# Redesigning a nanobody against a winged helix-turn-helix regulator

The target is a winged helix-turn-helix transcriptional regulator from Methanobrevibacter, or possibly one domain of it. The site combines loops and strands with neighbouring helices, and mixes hydrophobic and charged side chains.

Target sequence: MEEKLNKDEIWDLIGFIKISQTRYNTLKALEKDFLMPSEISRRTGIRTSQVSSALQKMKARGLVVCKNEHVRKGRIYMITEKGSMLLDMLDNNI

Starting nanobody, a VHH of 114 residues: QVQLVETGGGLVQPGGSLRLSCTASGFTFSRYAMTWYRQAPGKQRELVAVINSDGSRTNYTDSVRGRFTISRDNTKNMVYLQMNSLKPEDTAVYYCNVGDDDSWGQGTQVTVSS

Modelled complex:
């Protein structure tokens, strides 16, 4: 079942991302790619522990997913449609 | 609505090859990374391979690395899995999938048996 955002939910998510450069940079790294937390860390310069924390918080909000939840190492993350739409809105001034 | 149709499975002997295809529709295909999963009887569905949106980066689960190759054709909305040096443990139903989606196709059966 597809979940759709209303305006109040959209503004809450915009604030959730804007308050944290770590969350924005982590989400942006996944815009067109799949990445492990260590790869995001390397690309963004953010410590892997901070990246992992941001990923868990964003996953809880439906902005990213883990594609291999059952592994303990080498978890691969991708952006969701909701996350992609949010990035489009944040970057809409391009 | 996301639709994913997998084809190309079959029965092969160990050491054989198969090429799987996935036709995708209902979303902007070229915008998203794509994945292949497989599910063997009695096991959980597992990630096999992943490819980013423009095809420039790929990754594989360790058990298939060096034997399987994921690729995509964004002009045809297709993703592929070339499977070489097949082993009995590769026997499974194979599914393609897009990033965040709970939509799954029927999958395509691959059986590796002597």
């Amino acid at each position: 079942m597809e979940e759709k955002l209303n305006k109040d939910e959209i503004w809450d998510l915009i604030g959730f991302i804007k308050i944290s450069q770590t969350r924005y940079n982590t989400l942006k790294a996944l815009e067109k790619d799949f990445l492990m937390p260590s790869e995001i860390s390397r690309r963004t310069g953010i410590r892997t522990s901070q990246v992992s924390s941001a990923l868990q918080k964003m996953k809880a909000r439906g902005l990213v997913v883990c594609k291999n939840e059952h592994v303990r190492k080498g978890r691969i993350y991708m952006i969701t449609e909701k996350g992609s739409m949010l990035l489009d809105m944040l970057d809409n001034n391009i | 609505q996301v639709q994913l149709v997998e084809t190309g499975g079959g029965l092969v002997q160990p050491g054989g090859s198969l090429r799987l295809s996935c036709t995708a529709s209902g979303f902007t295909f070229s915008r998203y990374a794509m994945t292949w999963y497989r599910q063997a009887p009695g096991k959980q569905r597992e990630l096999v391979a992943v490819i980013n949106s423009d095809g420039s980066r790929t990754n594989y689960t360790d058990s298939v690395r060096g034997r399987f190759t994921i690729s995509r054709d964004n002009t045809k909305n297709m993703v592929y899995l070339q499977m070489n040096s097949l082993k009995p443990e590769d026997t499974a139903v194979y599914y393609c999938n897009v990033g965040d989606d709970d939509s799954w196709g029927q999958g395509t059966q691959v059986t590796v048996s002597s």

Residues are numbered sequentially along each chain, not by an antibody scheme. All structures and binding outcomes here are computed, and none has been measured.

In the starting model, the binder's CDR1 reaches target Met78 and the helix carrying Ser84 and Asp88, while CDR2 lies along the target loop from Lys32 to Phe34. CDR3 and part of the framework meet the target around Lys67. Each round modifies the working design, the best so far, and is compared with it.

## 1. p.Tyr32Lys

Binder Tyr32, in CDR1, rests against target Ser84. With lysine in its place, the nanobody is predicted to bind more weakly, and the replacement is dropped.

The variant has no reliable modelled placement. Lysine might seem suited to the nearby target Glu81, but a flexible, charged chain is probably a poor substitute for a broad ring against this helix.

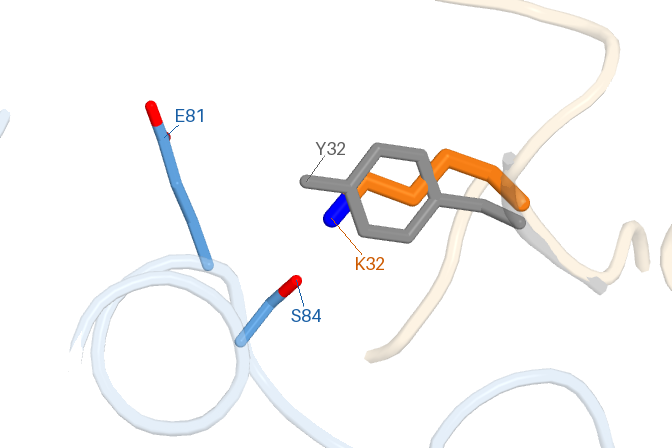
Binder p.Tyr32Lys overlaid on the earlier pose near target Glu81 and Ser84, with the old side chain gray, the new one orange and target residues blue. Only one of the repeated predictions is pictured each time, with dashes for its possible hydrogen bonds; the discussion ignores those that don't recur across predictions.

## 2. p.Asn59Thr

Binder Asn59, in CDR2, lies against target Phe34. Threonine leaves predicted affinity essentially unchanged, so the working design keeps asparagine.

Thr59 makes the same contact, suggesting that either small polar side chain can border the ring. Elsewhere, the hydrogen bond from binder Gln44 to target His70 disappears, with no evident net cost.

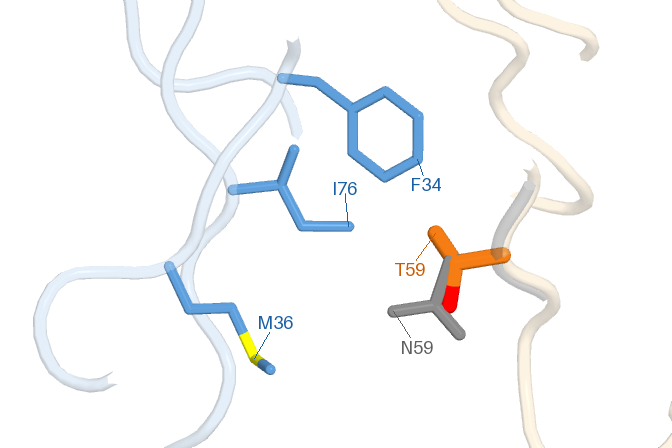
Binder p.Asn59Thr with target Phe34, Met36 and Ile76.

## 3. p.Ser53Tyr

Binder Ser53, in CDR2, sits against target Lys32 and hydrogen-bonds to its backbone through both its own main chain and its hydroxyl. The predicted effect of tyrosine is negative, and serine stays.

No dependable pose emerges. Where two backbones approach this closely, there is probably too little room for an aromatic ring.

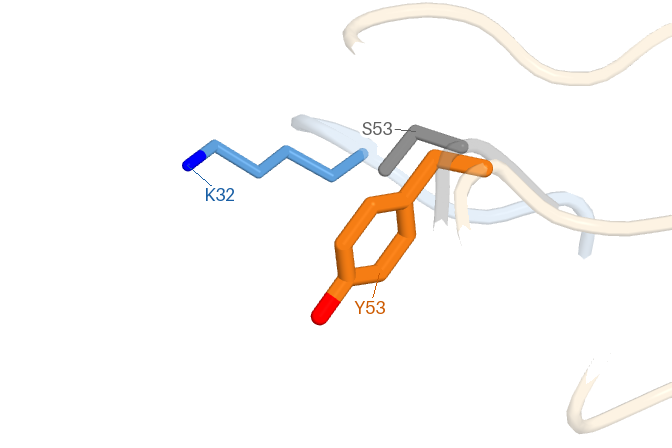
Binder p.Ser53Tyr beside target Lys32.

## 4. p.Gly99Tyr

Binder Gly99, in CDR3, only grazes target Val65, Lys67 and Ile79. Predicted affinity falls sharply with tyrosine, which is not carried forward.

The model cannot place this variant with confidence. Sparse contacts need not mean spare room: glycine may let the loop lie close to the target, or adopt a backbone shape that other residues resist.

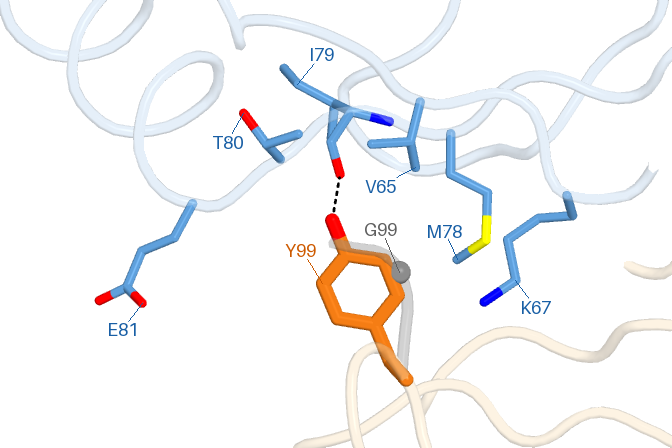
Binder p.Gly99Tyr among target Val65, Lys67, Met78, Ile79, Thr80 and Glu81.

## 5. p.Ile51Lys/p.Arg57Ile

In the binder's CDR2, Ile51 just brushes target Phe34. Binder Arg57 lies across target Asp33 and Phe34, forms salt bridges with Asp33 and Glu39, and hydrogen-bonds to the Phe34 backbone, although it also comes near the like-charged target Arg43. Together the replacements are predicted to weaken binding greatly, and both are discarded.

The pose becomes uncertain. Isoleucine cannot supply the arginine's polar interactions, while lysine puts a charge at a position that usually faces a nanobody's core. Either could be responsible.

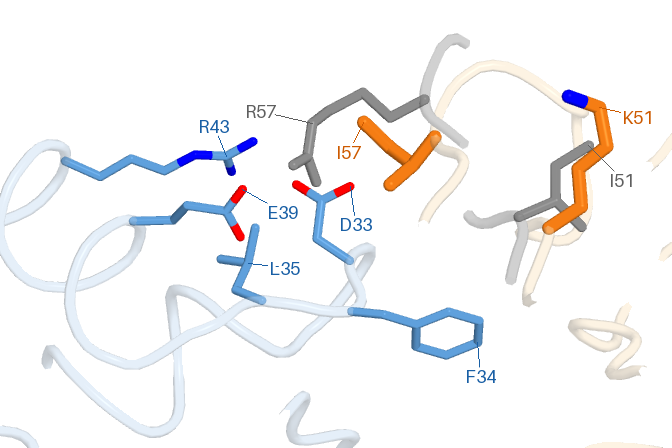
Binder p.Ile51Lys/p.Arg57Ile with target Asp33, Phe34, Leu35, Glu39 and Arg43.

## 6. p.Ala33Val/p.Gly99Asn

Binder Ala33, in CDR1, contacts target Met78, and binder Gly99 skims target Val65, Lys67 and Ile79. Predicted affinity falls for this pair, leaving the working design as it was.

Val33 touches target Asp33 and Phe34 as well as Met78, and Asn99 lightly meets target Met78, Ile79 and Thr80. However, binder Leu47 loses target Asn68, and binder Val50 loses target Met78. The added bulk may shift the nanobody, trading established contacts for new ones, though the two replacements' effects cannot be separated.

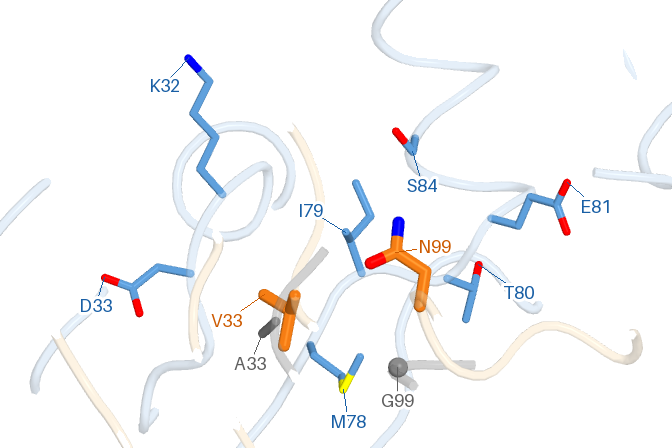
Binder p.Ala33Val/p.Gly99Asn with target Lys32, Asp33, Met78, Ile79, Thr80, Glu81 and Ser84.

## 7. p.Thr35Asp

Binder Thr35, at the end of CDR1, nestles against target Lys67 and Met78. Aspartate has a strongly negative predicted effect and is set aside.

The complex no longer has a trustworthy pose. Although aspartate could in principle pair with the lysine, burying a carboxylate beside methionine is costly, and threonine's compact, partly hydrophobic shape probably fits better.

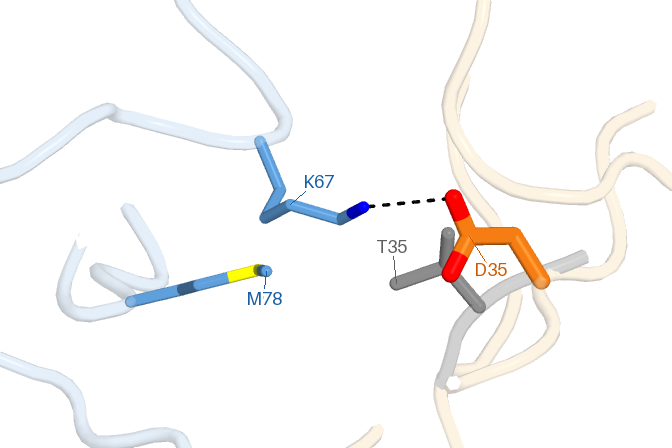
Binder p.Thr35Asp with target Lys67 and Met78.

## 8. p.Tyr32Thr/p.Val98Gln

Binder Tyr32 leans on target Ser84, while binder Val98, in CDR3, has only glancing contact with target Lys67. The double variant is predicted to bind much more weakly, so neither replacement is kept.

Its placement is unresolved. Losing the ring at position 32 would be consistent with round 1, but glutamine might also disturb the base of CDR3.

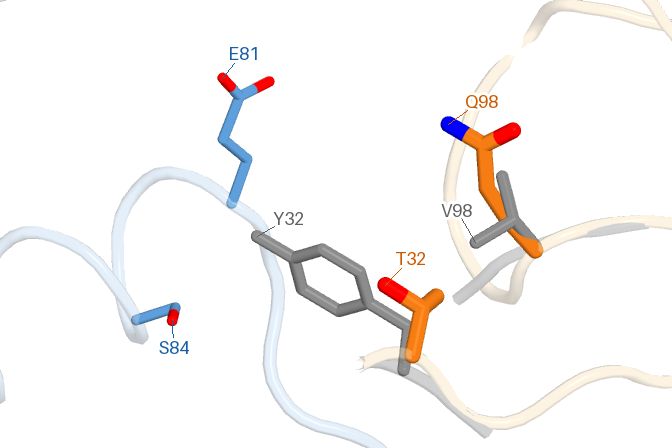
Binder p.Tyr32Thr/p.Val98Gln overlaid on the earlier pose near target Glu81 and Ser84.

## 9. p.Ser53Thr/p.Arg57Leu

Binder Ser53 hydrogen-bonds to the backbone of target Lys32, and binder Arg57 engages target Asp33, Phe34 and Glu39. With both replaced, predicted affinity falls steeply, and the original residues remain.

The model settles on no convincing arrangement. As in round 5, a hydrophobic residue removes the arginine's capacity for salt bridges, a plausible common cause. Threonine's extra methyl group could also crowd the target backbone.

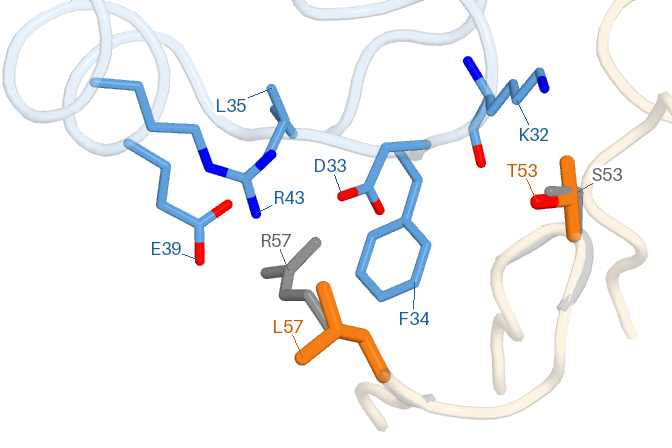
Binder p.Ser53Thr/p.Arg57Leu overlaid on the earlier pose near target Lys32, Asp33, Phe34, Leu35, Glu39 and Arg43.

## 10. p.Ser53Ala

This replacement removes the hydroxyl from binder Ser53, one of its two links to the backbone of target Lys32. It is predicted to strengthen binding, and Ala53 enters the working design.

Alanine retains the main-chain hydrogen bond and still sits against target Lys32. The hydroxyl's bond may not have repaid the cost of shedding water. Alongside the tyrosine result, this suggests that a small side chain matters more here than a polar one.

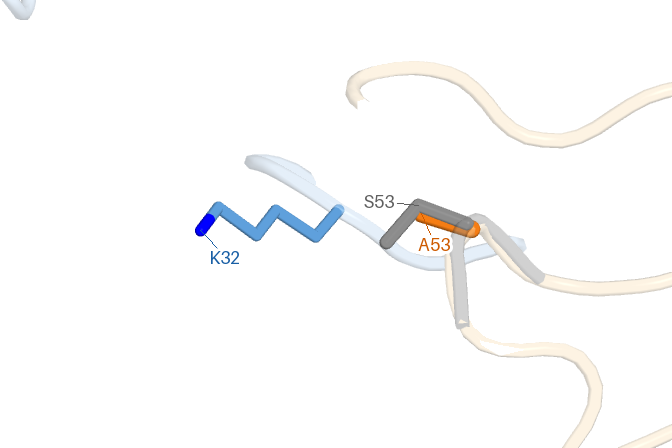
Binder p.Ser53Ala beside target Lys32.

## 11. p.Arg31Leu

Binder Arg31, in CDR1, forms a salt bridge with target Asp88 and a hydrogen bond with target Ser84. Leucine is predicted to weaken binding substantially, and arginine is retained.

Leu31 makes neither interaction and only brushes target Glu31 and Lys32. Binder Tyr32 also loses its contact with target Ser84, so the arginine probably helps hold this part of CDR1 against the helix.

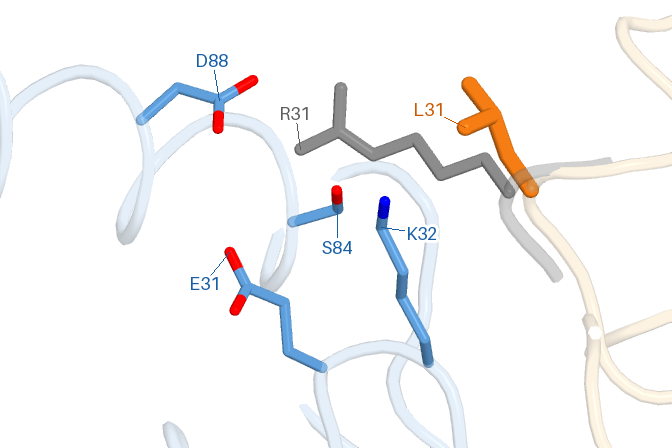
Binder p.Arg31Leu with target Glu31, Lys32, Ser84 and Asp88.

## 12. p.Tyr32Phe/p.Asp100Met

Binder Tyr32 contacts target Ser84, whereas binder Asp100, in CDR3, has no persistent partner on the target. The predicted effect is positive, and both replacements join the working design.

Phe32 now lies against target Ile79 and Glu81 as well as Ser84, and Met100 also reaches Glu81. Unlike lysine or threonine, phenylalanine preserves the ring, which may settle more closely without its hydroxyl. Removing Asp100 may also relieve repulsion from target Glu81. Neither replacement can be credited alone.

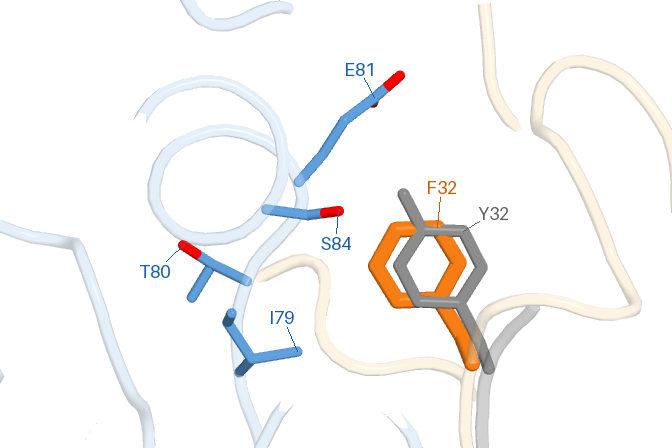
Binder p.Tyr32Phe with target Ile79, Thr80, Glu81 and Ser84.

## 13. p.Arg31Leu

The replacement from round 11 returns, now alongside binder Phe32 and Met100. Binder Arg31 still bonds to target Ser84 and Asp88 in this background. Predicted affinity again falls heavily, and Arg31 stays.

This time the variant cannot be positioned reliably. The broader packing next door apparently does not compensate for losing the arginine's polar contacts.

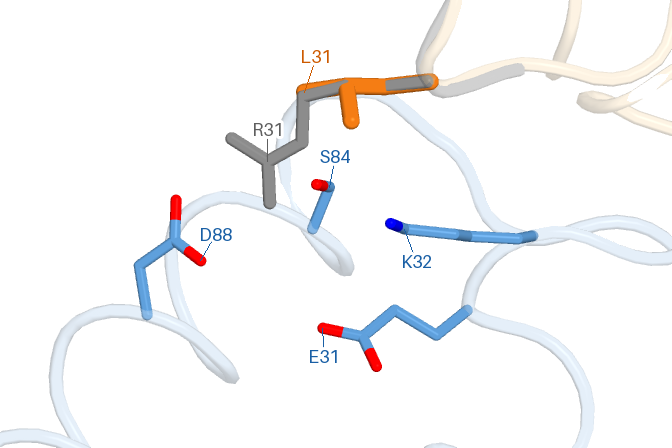
Binder p.Arg31Leu overlaid on the earlier pose near target Glu31, Lys32, Ser84 and Asp88.

## 14. p.Asn52Met/p.Ala53Glu

In CDR2, binder Asn52 rests on target Asp33 and Phe34, and binder Ala53 pairs main chain to main chain with target Lys32. This variant is predicted to bind far more weakly and goes no further.

No clear pose is found. Both side chains grow where the fit appears tight, and glutamate brings negative charge toward target Glu31 and Asp33. Crowding at position 53 would agree with earlier rounds, but methionine may contribute too.

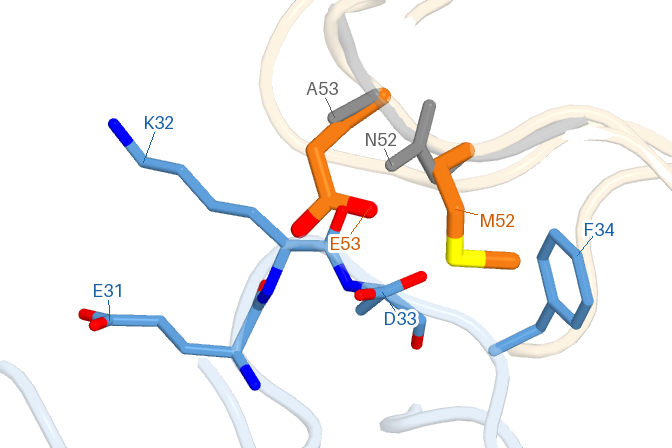
Binder p.Asn52Met/p.Ala53Glu overlaid on the earlier pose near target Glu31, Lys32, Asp33 and Phe34.

## 15. p.Met100Ser

Binder Met100 lies against target Glu81. With serine there, predicted affinity rises, and the working design takes Ser100.

Serine makes only light contact with target Val65, Thr80 and Glu81, but the backbone of binder Gly99 gains a hydrogen bond to target Lys67. A small, neutral residue may let CDR3 settle closer without restoring aspartate's charge. Methionine's packing was evidently dispensable.

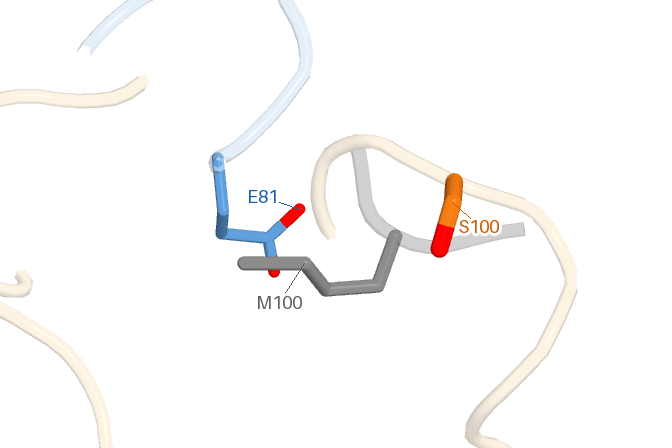
Binder p.Met100Ser beside target Glu81.

## 16. p.Thr35Tyr/p.Ser100Pro

Binder Thr35 fits against target Lys67 and Met78, while binder Ser100 skims target Val65, Thr80 and Glu81. The predicted effect of the pair is strongly negative, so both are left out.

The binding arrangement is again uncertain. Tyrosine may overfill the space that threonine occupies, and proline may distort the backbone beside binder Gly99. This round cannot distinguish the two.

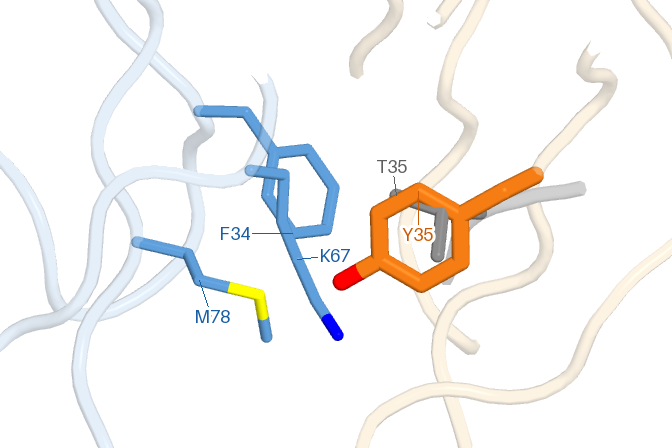
Binder p.Thr35Tyr with target Phe34, Lys67 and Met78.

## What this target wants from a binder

The best design comes from round 15 and carries p.Tyr32Phe/p.Ser53Ala/p.Asp100Ser. It is predicted to bind much more tightly than the starting nanobody, although its modelled interface is only moderately confident.

Final sequence: QVQLVETGGGLVQPGGSLRLSCTASGFTFSRFAMTWYRQAPGKQRELVAVINADGSRTNYTDSVRGRFTISRDNTKNMVYLQMNSLKPEDTAVYYCNVGSDDSWGQGTQVTVSS

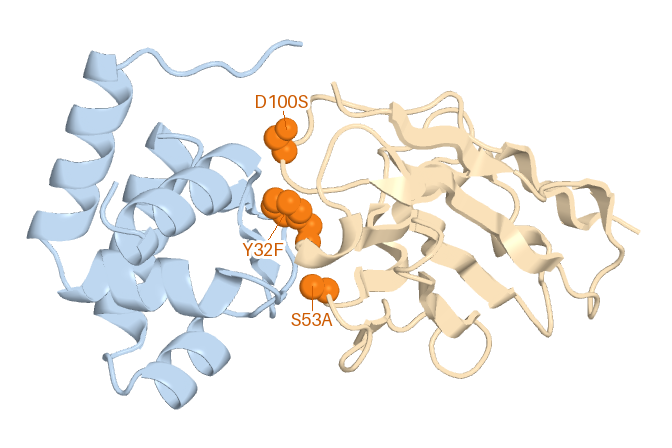
The whole final complex, with the target pale blue, the binder pale orange and side chains that differ from the start as orange spheres.

The predictions favor positive charge facing the target's acidic groups: binder Arg31 toward target Asp88, and binder Arg57 toward target Asp33 and Glu39. The evidence is firmer for Arg31, since Arg57 was only replaced in pairs. They also favor a ring at binder position 32, with phenylalanine covering target Ile79, Glu81 and Ser84.

Around target Phe34 and Met78, the modelled interface relies on compact binder residues: Ala33, Thr35, Val50, Asn52 and Asn59, where threonine does about as well. Target Lys67 takes hydrogen bonds from binder Tyr37, Asn97 and the Gly99 backbone, while binder Leu47 and Gln44 meet target Asn68 and His70. Of the binder positions in this last group, only 99 was varied.

Where the binder's backbone comes close to the target, the predictions favor small residues: alanine at 53, glycine at 99 and serine at neighbouring 100. They argue against bulk at 53 or 99, aspartate at 35, lysine at 32, and exchanging either arginine for a hydrophobic side chain.